Interviewer: What surface does this binder cover?

Designer: It lies across strands, loops and neighboring helices of HybE, a [NiFe]-hydrogenase assembly chaperone from Gammaproteobacteria. Every structure and effect on binding here is computed, not measured.

Interviewer: The target sequence is: MPETTWQRLPVELDEDDRFKRVLIEVHKEIYNQYFSDDPLINSNLGFHLHAYRRTSGWRVVLILTPWMLSRLLFPEHDPHIVIPEGWSDEERCGTDYQVLGPSLRLGWSGNYMQSHLNFHTRLGHYLLQPILMNMHNYNSPQEAFEAWNRLIRNRGENMKQMESKRPWQEEVSRRDVVPNYRG

The starting minibinder, 69 residues long, is: MSEENRLYYLVLAKAIRLEHKEPDEEKLERLYDGSIELVEKHPKGEYLEEILKAKNADEMIAVIEKLLN

Modelled complex:
């Protein structure tokens, strides 16, 4: 039986602006196919990226969608992560989108954030860490990011005692939250 | 969204909301693993109202483990 291989981002997405554009396009496709007119999601939030960076061999970005605020992680090299049964690229093609794929236990993924495998034909395999769900609690993108800023500040105070600065990288200013179109 | 995807969304959204209040990593693992197992084994979701009533991770874990036994 062939070994299951992590499918990394297509080489066409090496350029950051193209990657960001395609990432948004993919999530709009997911919205239109699976969530359009769904009463459980908040279509008024639109689609936003924030805190894009390349670090330690990963492309990392926050994405806000009508159904979730999450952190996405795309490896720049083979991450040596075992792909669970049912989650090869071939097995996922043609299947329904799942908001959260299989939970993965990763030594570096953090103690408070679950890392979930996901896959899309235009993106390959990636990791998703949910931050906010139940998006009806937020009346605007600004409210959602402000809720995340509060969580960052709480963790930052604990991390200041440990002299860590990582939470500041993801805080969103009001200037960074731009209007986006709805669905 | 499909009924199974909707059940998964609601149960895991609840778990994540309680996660923000829970510092114990072993308890968080039990909550998440249990939530996933619960939805997989009982996809009709008759338990959803009871899950949504949970006020903290301990209560949600107790409901999950009762239903899985």
């Amino acid at each position: 039986m062939p070994e299951t291989t992590w499918q990394r981002l297509p080489v066409e997405l090496d350029e950051d602006d193209r990657f960001k554009r395609v990432l948004i396009e993919v999530h709009k496709e997911i919205y239109n196919q699976y969530f359009s007119d769904d009463p459980l999601i908040n279509s008024n939030l639109g689609f936003h990226l924030h805190a894009y960076r390349r670090t330690s061999g990963w492309r990392v970005v926050l994405i806000l969608t009508p159904w979730m605020l999450s952190r996405l992680l795309f490896p720049e090299h083979d991450p040596h992560i075992v792909i669970p049964e049912g989650w090869s690229d071939e097995e996922r093609c043609g299947t329904d989108y799942q908001v959260l794929g299989p939970s993965l236990r990763l030594g570096w993924s953090g103690n408070y954030m679950q890392s979930h495998l996901n896959f899309h034909t235009r993106l390959g395999h990636y990791l998703l860490q949910p931050i906010l769900m139940n998006m009806h609690n937020y009346n605007s993108p600004q409210e959602a990011f402000e809720a995340w800023n509060r969580l960052i500040r709480n963790r930052g105070e604990n991390m200041k005692q440990m002299e860590s600065k990582r939470p500041w990288q993801e805080e969103v200013s009001r200037r960074d939250v731009v209007p986006n179109y709805r669905g | 969204m499909s009924e199974e995807n909707r059940l998964y969304y609601l149960v895991l959204a609840k778990a994540i909301r309680l996660e923000h209040k829970e510092p114990d990593e072993e308890k968080l693992e039990r909550l998440y693993d249990g939530s996933i197992e619960l939805v997989e084994k009982h996809p009709k979701g008759e338990y959803l109202e009871e899950i949504l009533k949970a006020k903290n991770a301990d209560e949600m874990i107790a409901v999950i483990e009762k239903l899985l036994n």

Each trial is compared with the best design so far, the parent sequence. What does E19I do?

Designer: The binder's Glu19, in helix 1, has no steady partner on the target. With isoleucine, predicted binding is much stronger. Ile19 rests against target Tyr112, and its backbone hydrogen-bonds to target Arg155. A branched hydrocarbon probably suits the aromatic ring better than a carboxylate does. The change is carried forward.

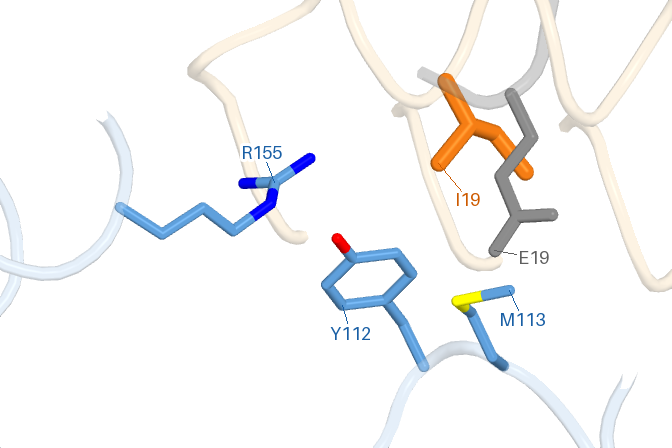
E19I is shown with the old side chain gray, the new one orange, and target Tyr112, Met113 and Arg155 blue. Dashes in these pictures mark polar contacts in a single prediction; some don't hold up in repeat predictions, and the text doesn't count them.

Interviewer: What about L12Y, in the same helix?

Designer: The binder's Leu12 touches target Leu100. Tyrosine is strongly disfavored by the calculation, so leucine stays. No reliable bound arrangement emerges, leaving it a guess that the rigid ring fits poorly.

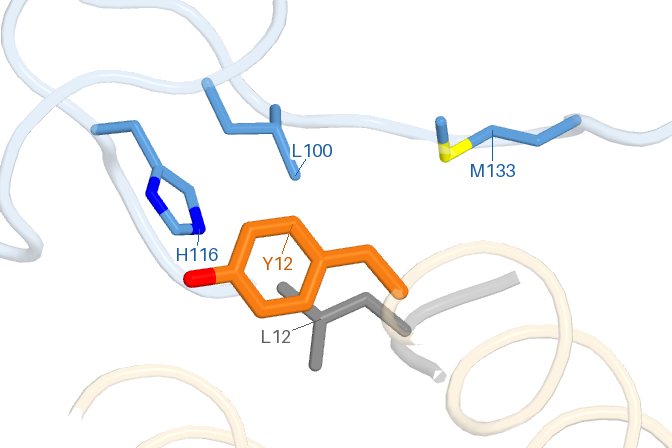
L12Y is shown with target Leu100, His116 and Met133.

Interviewer: And R6I?

Designer: Early in helix 1, the binder's Arg6 forms a salt bridge with target Asp38 and leans on target Leu40. The variant is predicted to bind far worse and is dropped. Isoleucine keeps the Leu40 contact but cannot pair with the acid. That loss may matter in this parent sequence, or a side chain branching so near the backbone may suit the helix poorly.

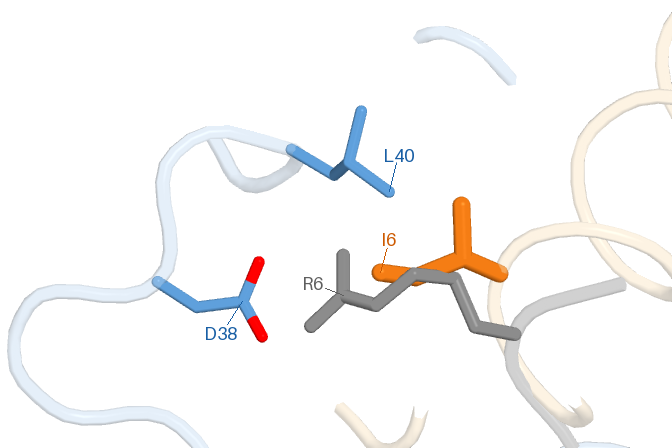
R6I appears beside target Asp38 and Leu40.

Interviewer: How does I19W compare?

Designer: The binder's Ile19 has its side chain on target Tyr112 and its backbone bonded to target Arg155. Predicted binding is weaker with tryptophan, so isoleucine remains. The new ring lies against target Met113 and Arg155, while binder Asn5 reaches target Gln98 and binder Glu25 pairs with Arg155. These gains apparently do not repay losing the Tyr112 contact and the backbone bond.

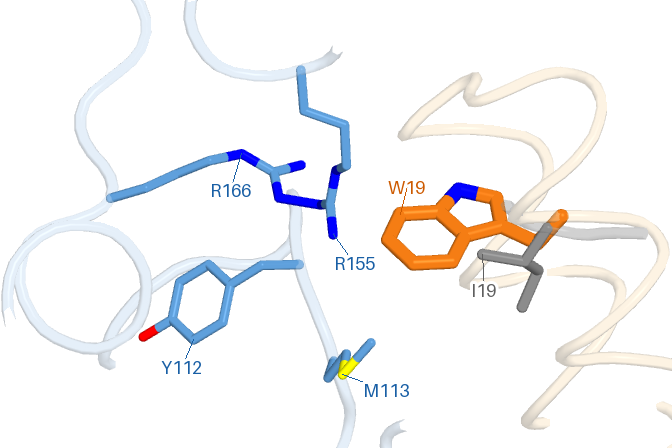
I19W is drawn with target Tyr112, Met113, Arg155 and Arg166.

Interviewer: What happens with Y32N?

Designer: In the binder's helix 2, Tyr32 sits against target Gln114 and hydrogen-bonds to target His116. Asparagine is computed to be highly unfavorable and is not kept. The binder can no longer be placed with confidence. Plausibly, a short amide offers neither the ring's surface nor the hydroxyl's reach.

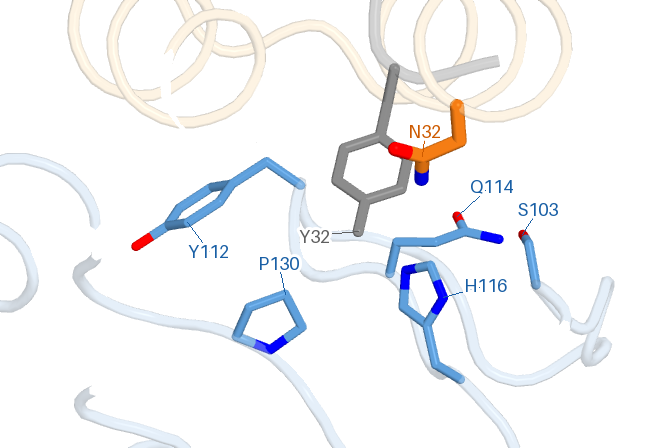
Y32N is shown with target Ser103, Gln114, His116 and Pro130.

Interviewer: And L28F, a turn away?

Designer: The binder's Leu28 contacts target Tyr112. Predicted binding is about the same, and the parent sequence stands. Phenylalanine touches target Gln114 as well as Tyr112. Elsewhere, binder Asn5 meets target Gln98, binder Tyr8 meets target His116, and binder Glu25 bonds to the backbone of target Gly110. Added contacts evidently need not improve a design.

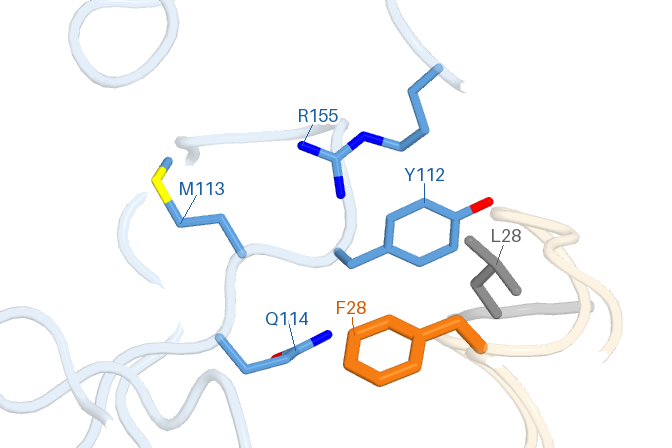
L28F appears with target Tyr112, Met113 and Gln114.

Interviewer: What does I16Y do?

Designer: The binder's Ile16, in helix 1, nestles against target Pro130 and Met133. Tyrosine is predicted to bind worse and is set aside. It touches the target from Ile131 through Asn134 and hydrogen-bonds to the Ile131 backbone, but the binder shifts. Binder His20 loses target Ile131 and Leu151, and binder Asp33 loses its salt bridge with target Arg105. Making room for the ring seems to cost contacts elsewhere.

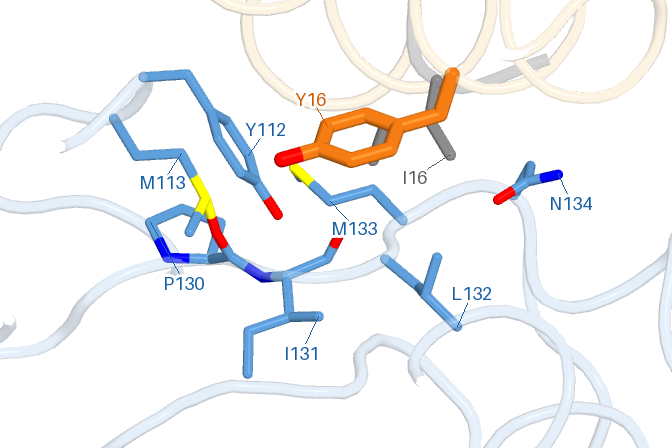
I16Y is shown with target Pro130, Ile131, Leu132, Met133 and Asn134, the old binder laid onto the new pose.

Interviewer: And I16W?

Designer: This replaces the same isoleucine on target Pro130 and Met133. Predicted binding is far weaker, so Ile16 stays. Tryptophan contacts target Met113, Gln114 and Pro130, bonding to the proline's backbone, but leaves Met133. Both aromatic results suggest a space suited to a compact nonpolar group.

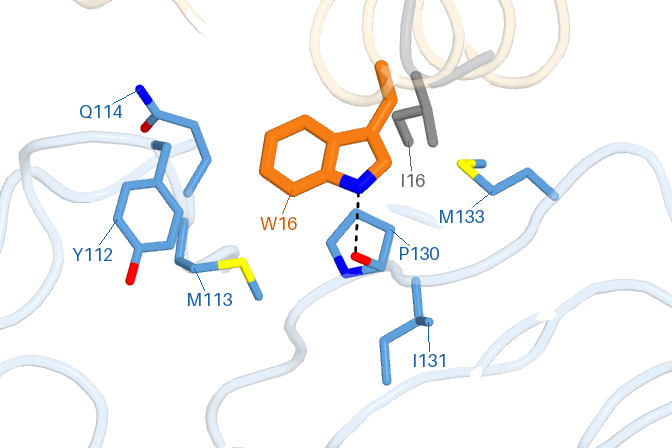
I16W is drawn with target Met113, Gln114, Pro130 and Met133.

Interviewer: What about reversing a charge with R17E?

Designer: Arg17, in the binder's helix 1, only grazes target Asn134 and Asn137. Glutamate is favored by the calculation and joins the parent sequence. It hydrogen-bonds to Asn134, while binder Asn5 gains target Gln98 and binder Tyr9 gains target Leu40. The shorter side chain is probably well placed to accept a bond from the asparagine.

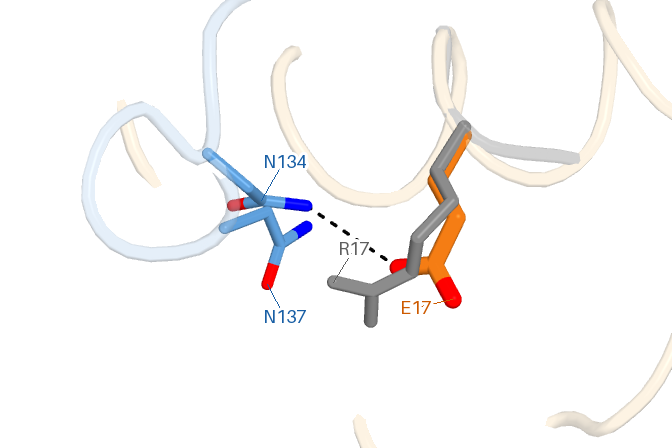
R17E appears beside target Asn134 and Asn137.

Interviewer: How does H20L fare?

Designer: Late in helix 1, the binder's His20 hydrogen-bonds to the backbone of target Ile131 and touches target Leu151. The variant is predicted to bind much worse, and histidine is retained. Leucine meets target Leu132 and Leu151 but cannot make that bond, and binder Tyr32 stops resting on target His116. Nonpolar contact alone appears insufficient where a backbone group needs a partner.

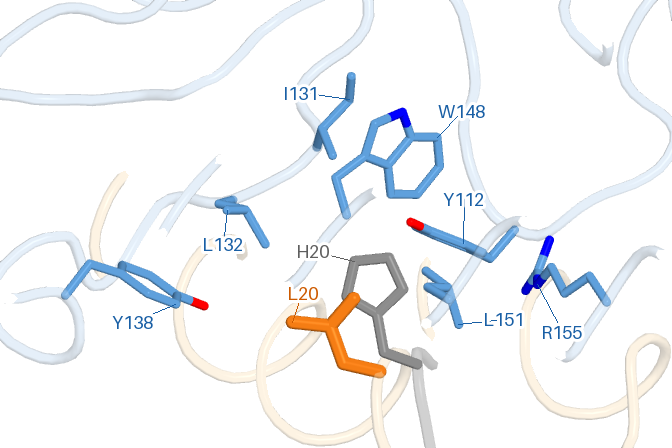
H20L is shown with target Ile131, Leu132 and Leu151.

Interviewer: What does L12W give?

Designer: The binder's Leu12 still lies against target Leu100. Tryptophan is computed to be very unfavorable and is discarded. As with tyrosine, there is no dependable placement to inspect, though the two trials together suggest that bulky rings do not fit here.

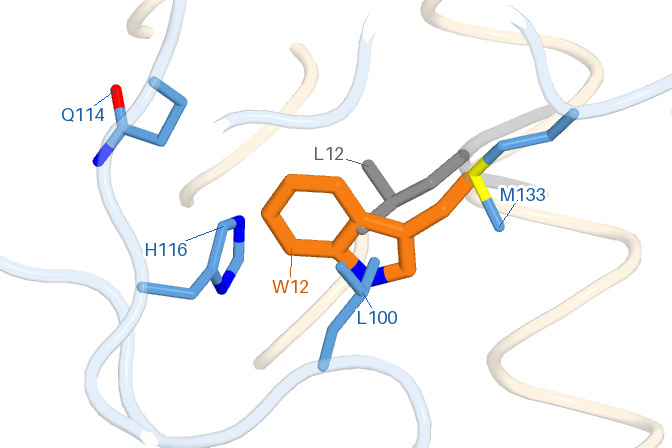
L12W is drawn with target Leu100, Gln114, His116 and Met133.

Interviewer: And Y9L?

Designer: In helix 1, the binder's Tyr9 touches target Leu40, Trp67, Val99 and Met133, and hydrogen-bonds to the backbones of Trp67 and Met133. The calculation finds little difference, so tyrosine stays. Leucine gives up those bonds and Val99 but keeps the other nonpolar contacts. Binder Asn5 picks up Val99 and binder Met1 settles against target Asp38, while binder Arg6 loses Leu40 and binder Glu22 loses its backbone bond to target Arg155. Filling the hydrophobic patch may be this position's main job.

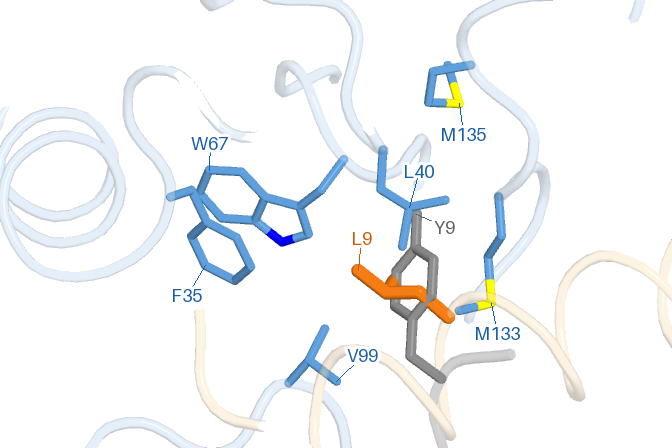
Y9L appears with target Leu40, Trp67, Val99 and Met133.

Interviewer: What happens with A13F?

Designer: The binder's Ala13, midway along helix 1, sets its methyl against target Met133. Phenylalanine is heavily disfavored by the calculation and is not adopted. It touches target Met133 and Asn134, but binder Tyr9 loses target Leu40. The helix probably runs too close to the target here to accommodate a ring comfortably.

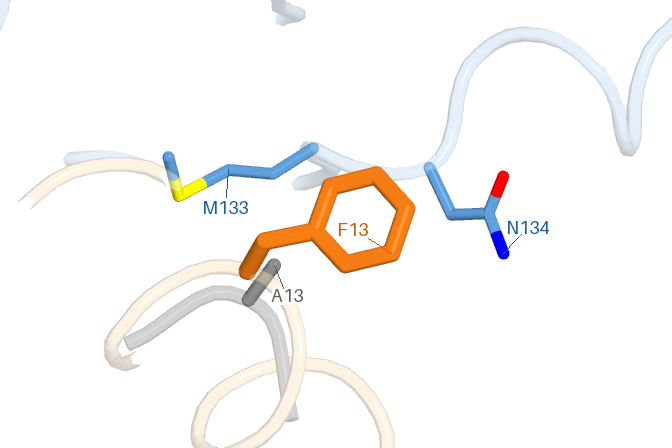
A13F is shown beside target Met133 and Asn134.

Interviewer: And N5Y?

Designer: Near the start of helix 1, the binder's Asn5 touches target Gln98. Predicted binding is weaker, so asparagine remains. Tyrosine lies along target Gln98, Val99 and Leu100, bonding to the backbones of the latter two, while binder Tyr9 loses Val99. The tyrosines may compete for this loop, but the contacts do not clearly explain the result.

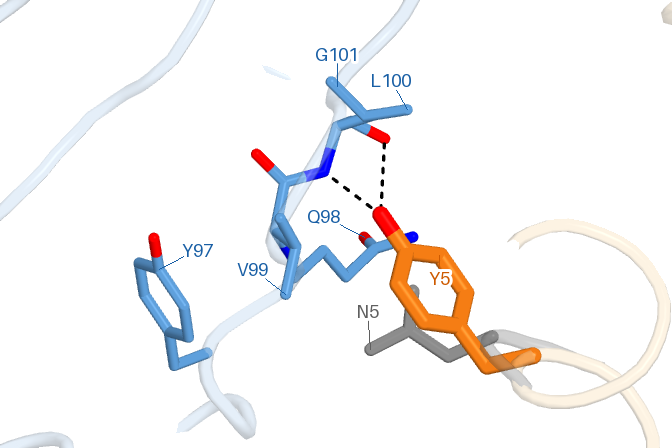
N5Y is drawn with target Gln98, Val99 and Leu100.

Interviewer: What does L12M do?

Designer: Again the change replaces binder Leu12, whose partner is target Leu100. This variant is predicted to bind better and becomes the parent sequence. Methionine spans target Leu100 and Met133. Binder Asn5 also bonds to the target's Val99 backbone, binder Glu25 pairs with target Arg166, and binder Tyr32 reaches target Pro130. A slim, flexible chain can presumably extend where rigid rings cannot.

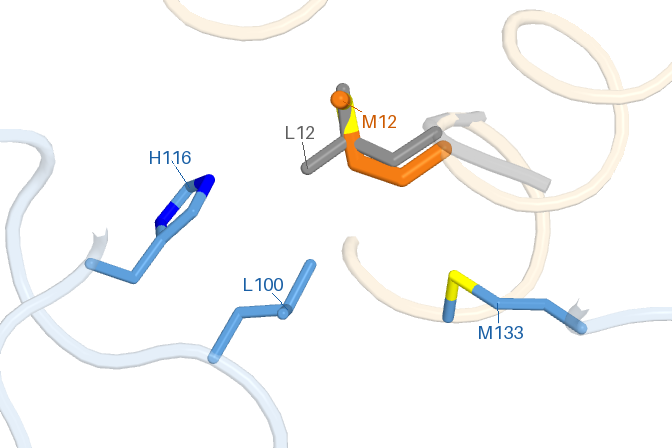
L12M appears with target Leu100, His116 and Met133.

Interviewer: How about R6S?

Designer: In this parent sequence, the binder's Arg6 touches target Leu40 without the salt bridge to target Asp38. Predicted binding is essentially unchanged, and arginine stays. Serine only brushes Leu40. Binder Met1 gains contact with Asp38, while the binder's new Asn5 bond and Glu25 salt bridge disappear. Arginine thus seems dispensable here, so isoleucine's penalty may reflect its shape or the earlier parent sequence.

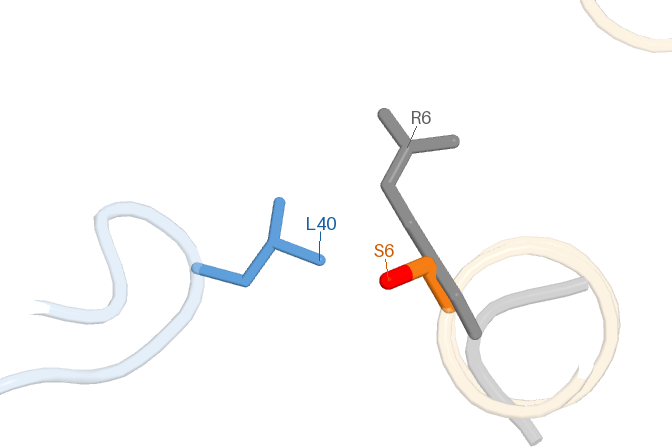
R6S is shown beside target Leu40.

Interviewer: And E25P?

Designer: The binder's Glu25, in helix 2, forms a salt bridge with target Arg166. The change is computed to be roughly neutral and is not carried forward. Proline rests on target Met162 instead. Helices often tolerate proline near their beginning, and the nonpolar contact may offset the lost charge pair.

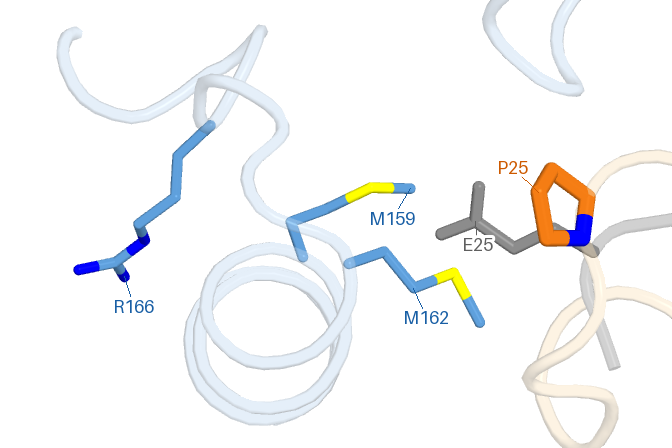
E25P is drawn with target Met159, Met162 and Arg166.

Interviewer: Which design ranks best overall?

Designer: The one carrying L12M+R17E+E19I. It is predicted to bind far better than the start, and its interface is modelled with confidence.

Its sequence is: MSEENRLYYLVMAKAIELIHKEPDEEKLERLYDGSIELVEKHPKGEYLEEILKAKNADEMIAVIEKLLN

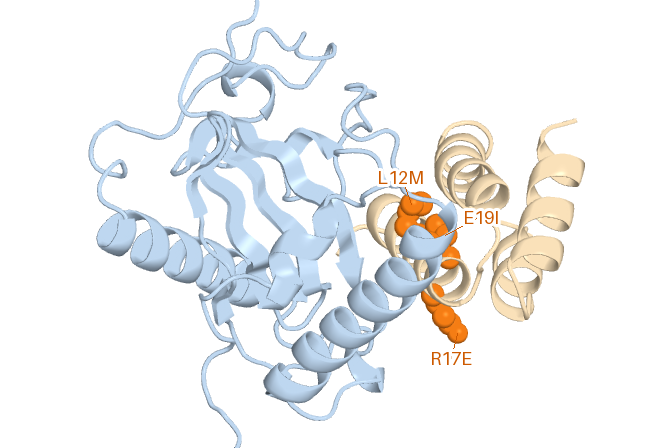
The final complex shows the target pale blue, the binder pale orange, and side chains differing from the start as orange spheres.

Interviewer: What does this target want from a binder?

Designer: The predictions favor a closely fitted, largely nonpolar face on helix 1. On the binder, that means flexible Met12 against target Leu100 and Met133, small Ala13 against Met133, compact Ile16 by target Pro130, and Ile19 on target Tyr112. Binder position 9 accepts tyrosine or leucine beside target Trp67.

Around that face, they favor specific hydrogen bonds: binder Glu17 with target Asn134, binder His20 with the target's Ile131 backbone, and binder Tyr32, from helix 2, with target His116. Serine at binder position 6, proline at 25 and phenylalanine at 28 are each tolerated without gain.

They disfavor isoleucine at binder position 6, leucine at 20 and asparagine at 32, along with the large aromatics tried at 5, 12, 13, 16 and 19, even where those rings add contacts.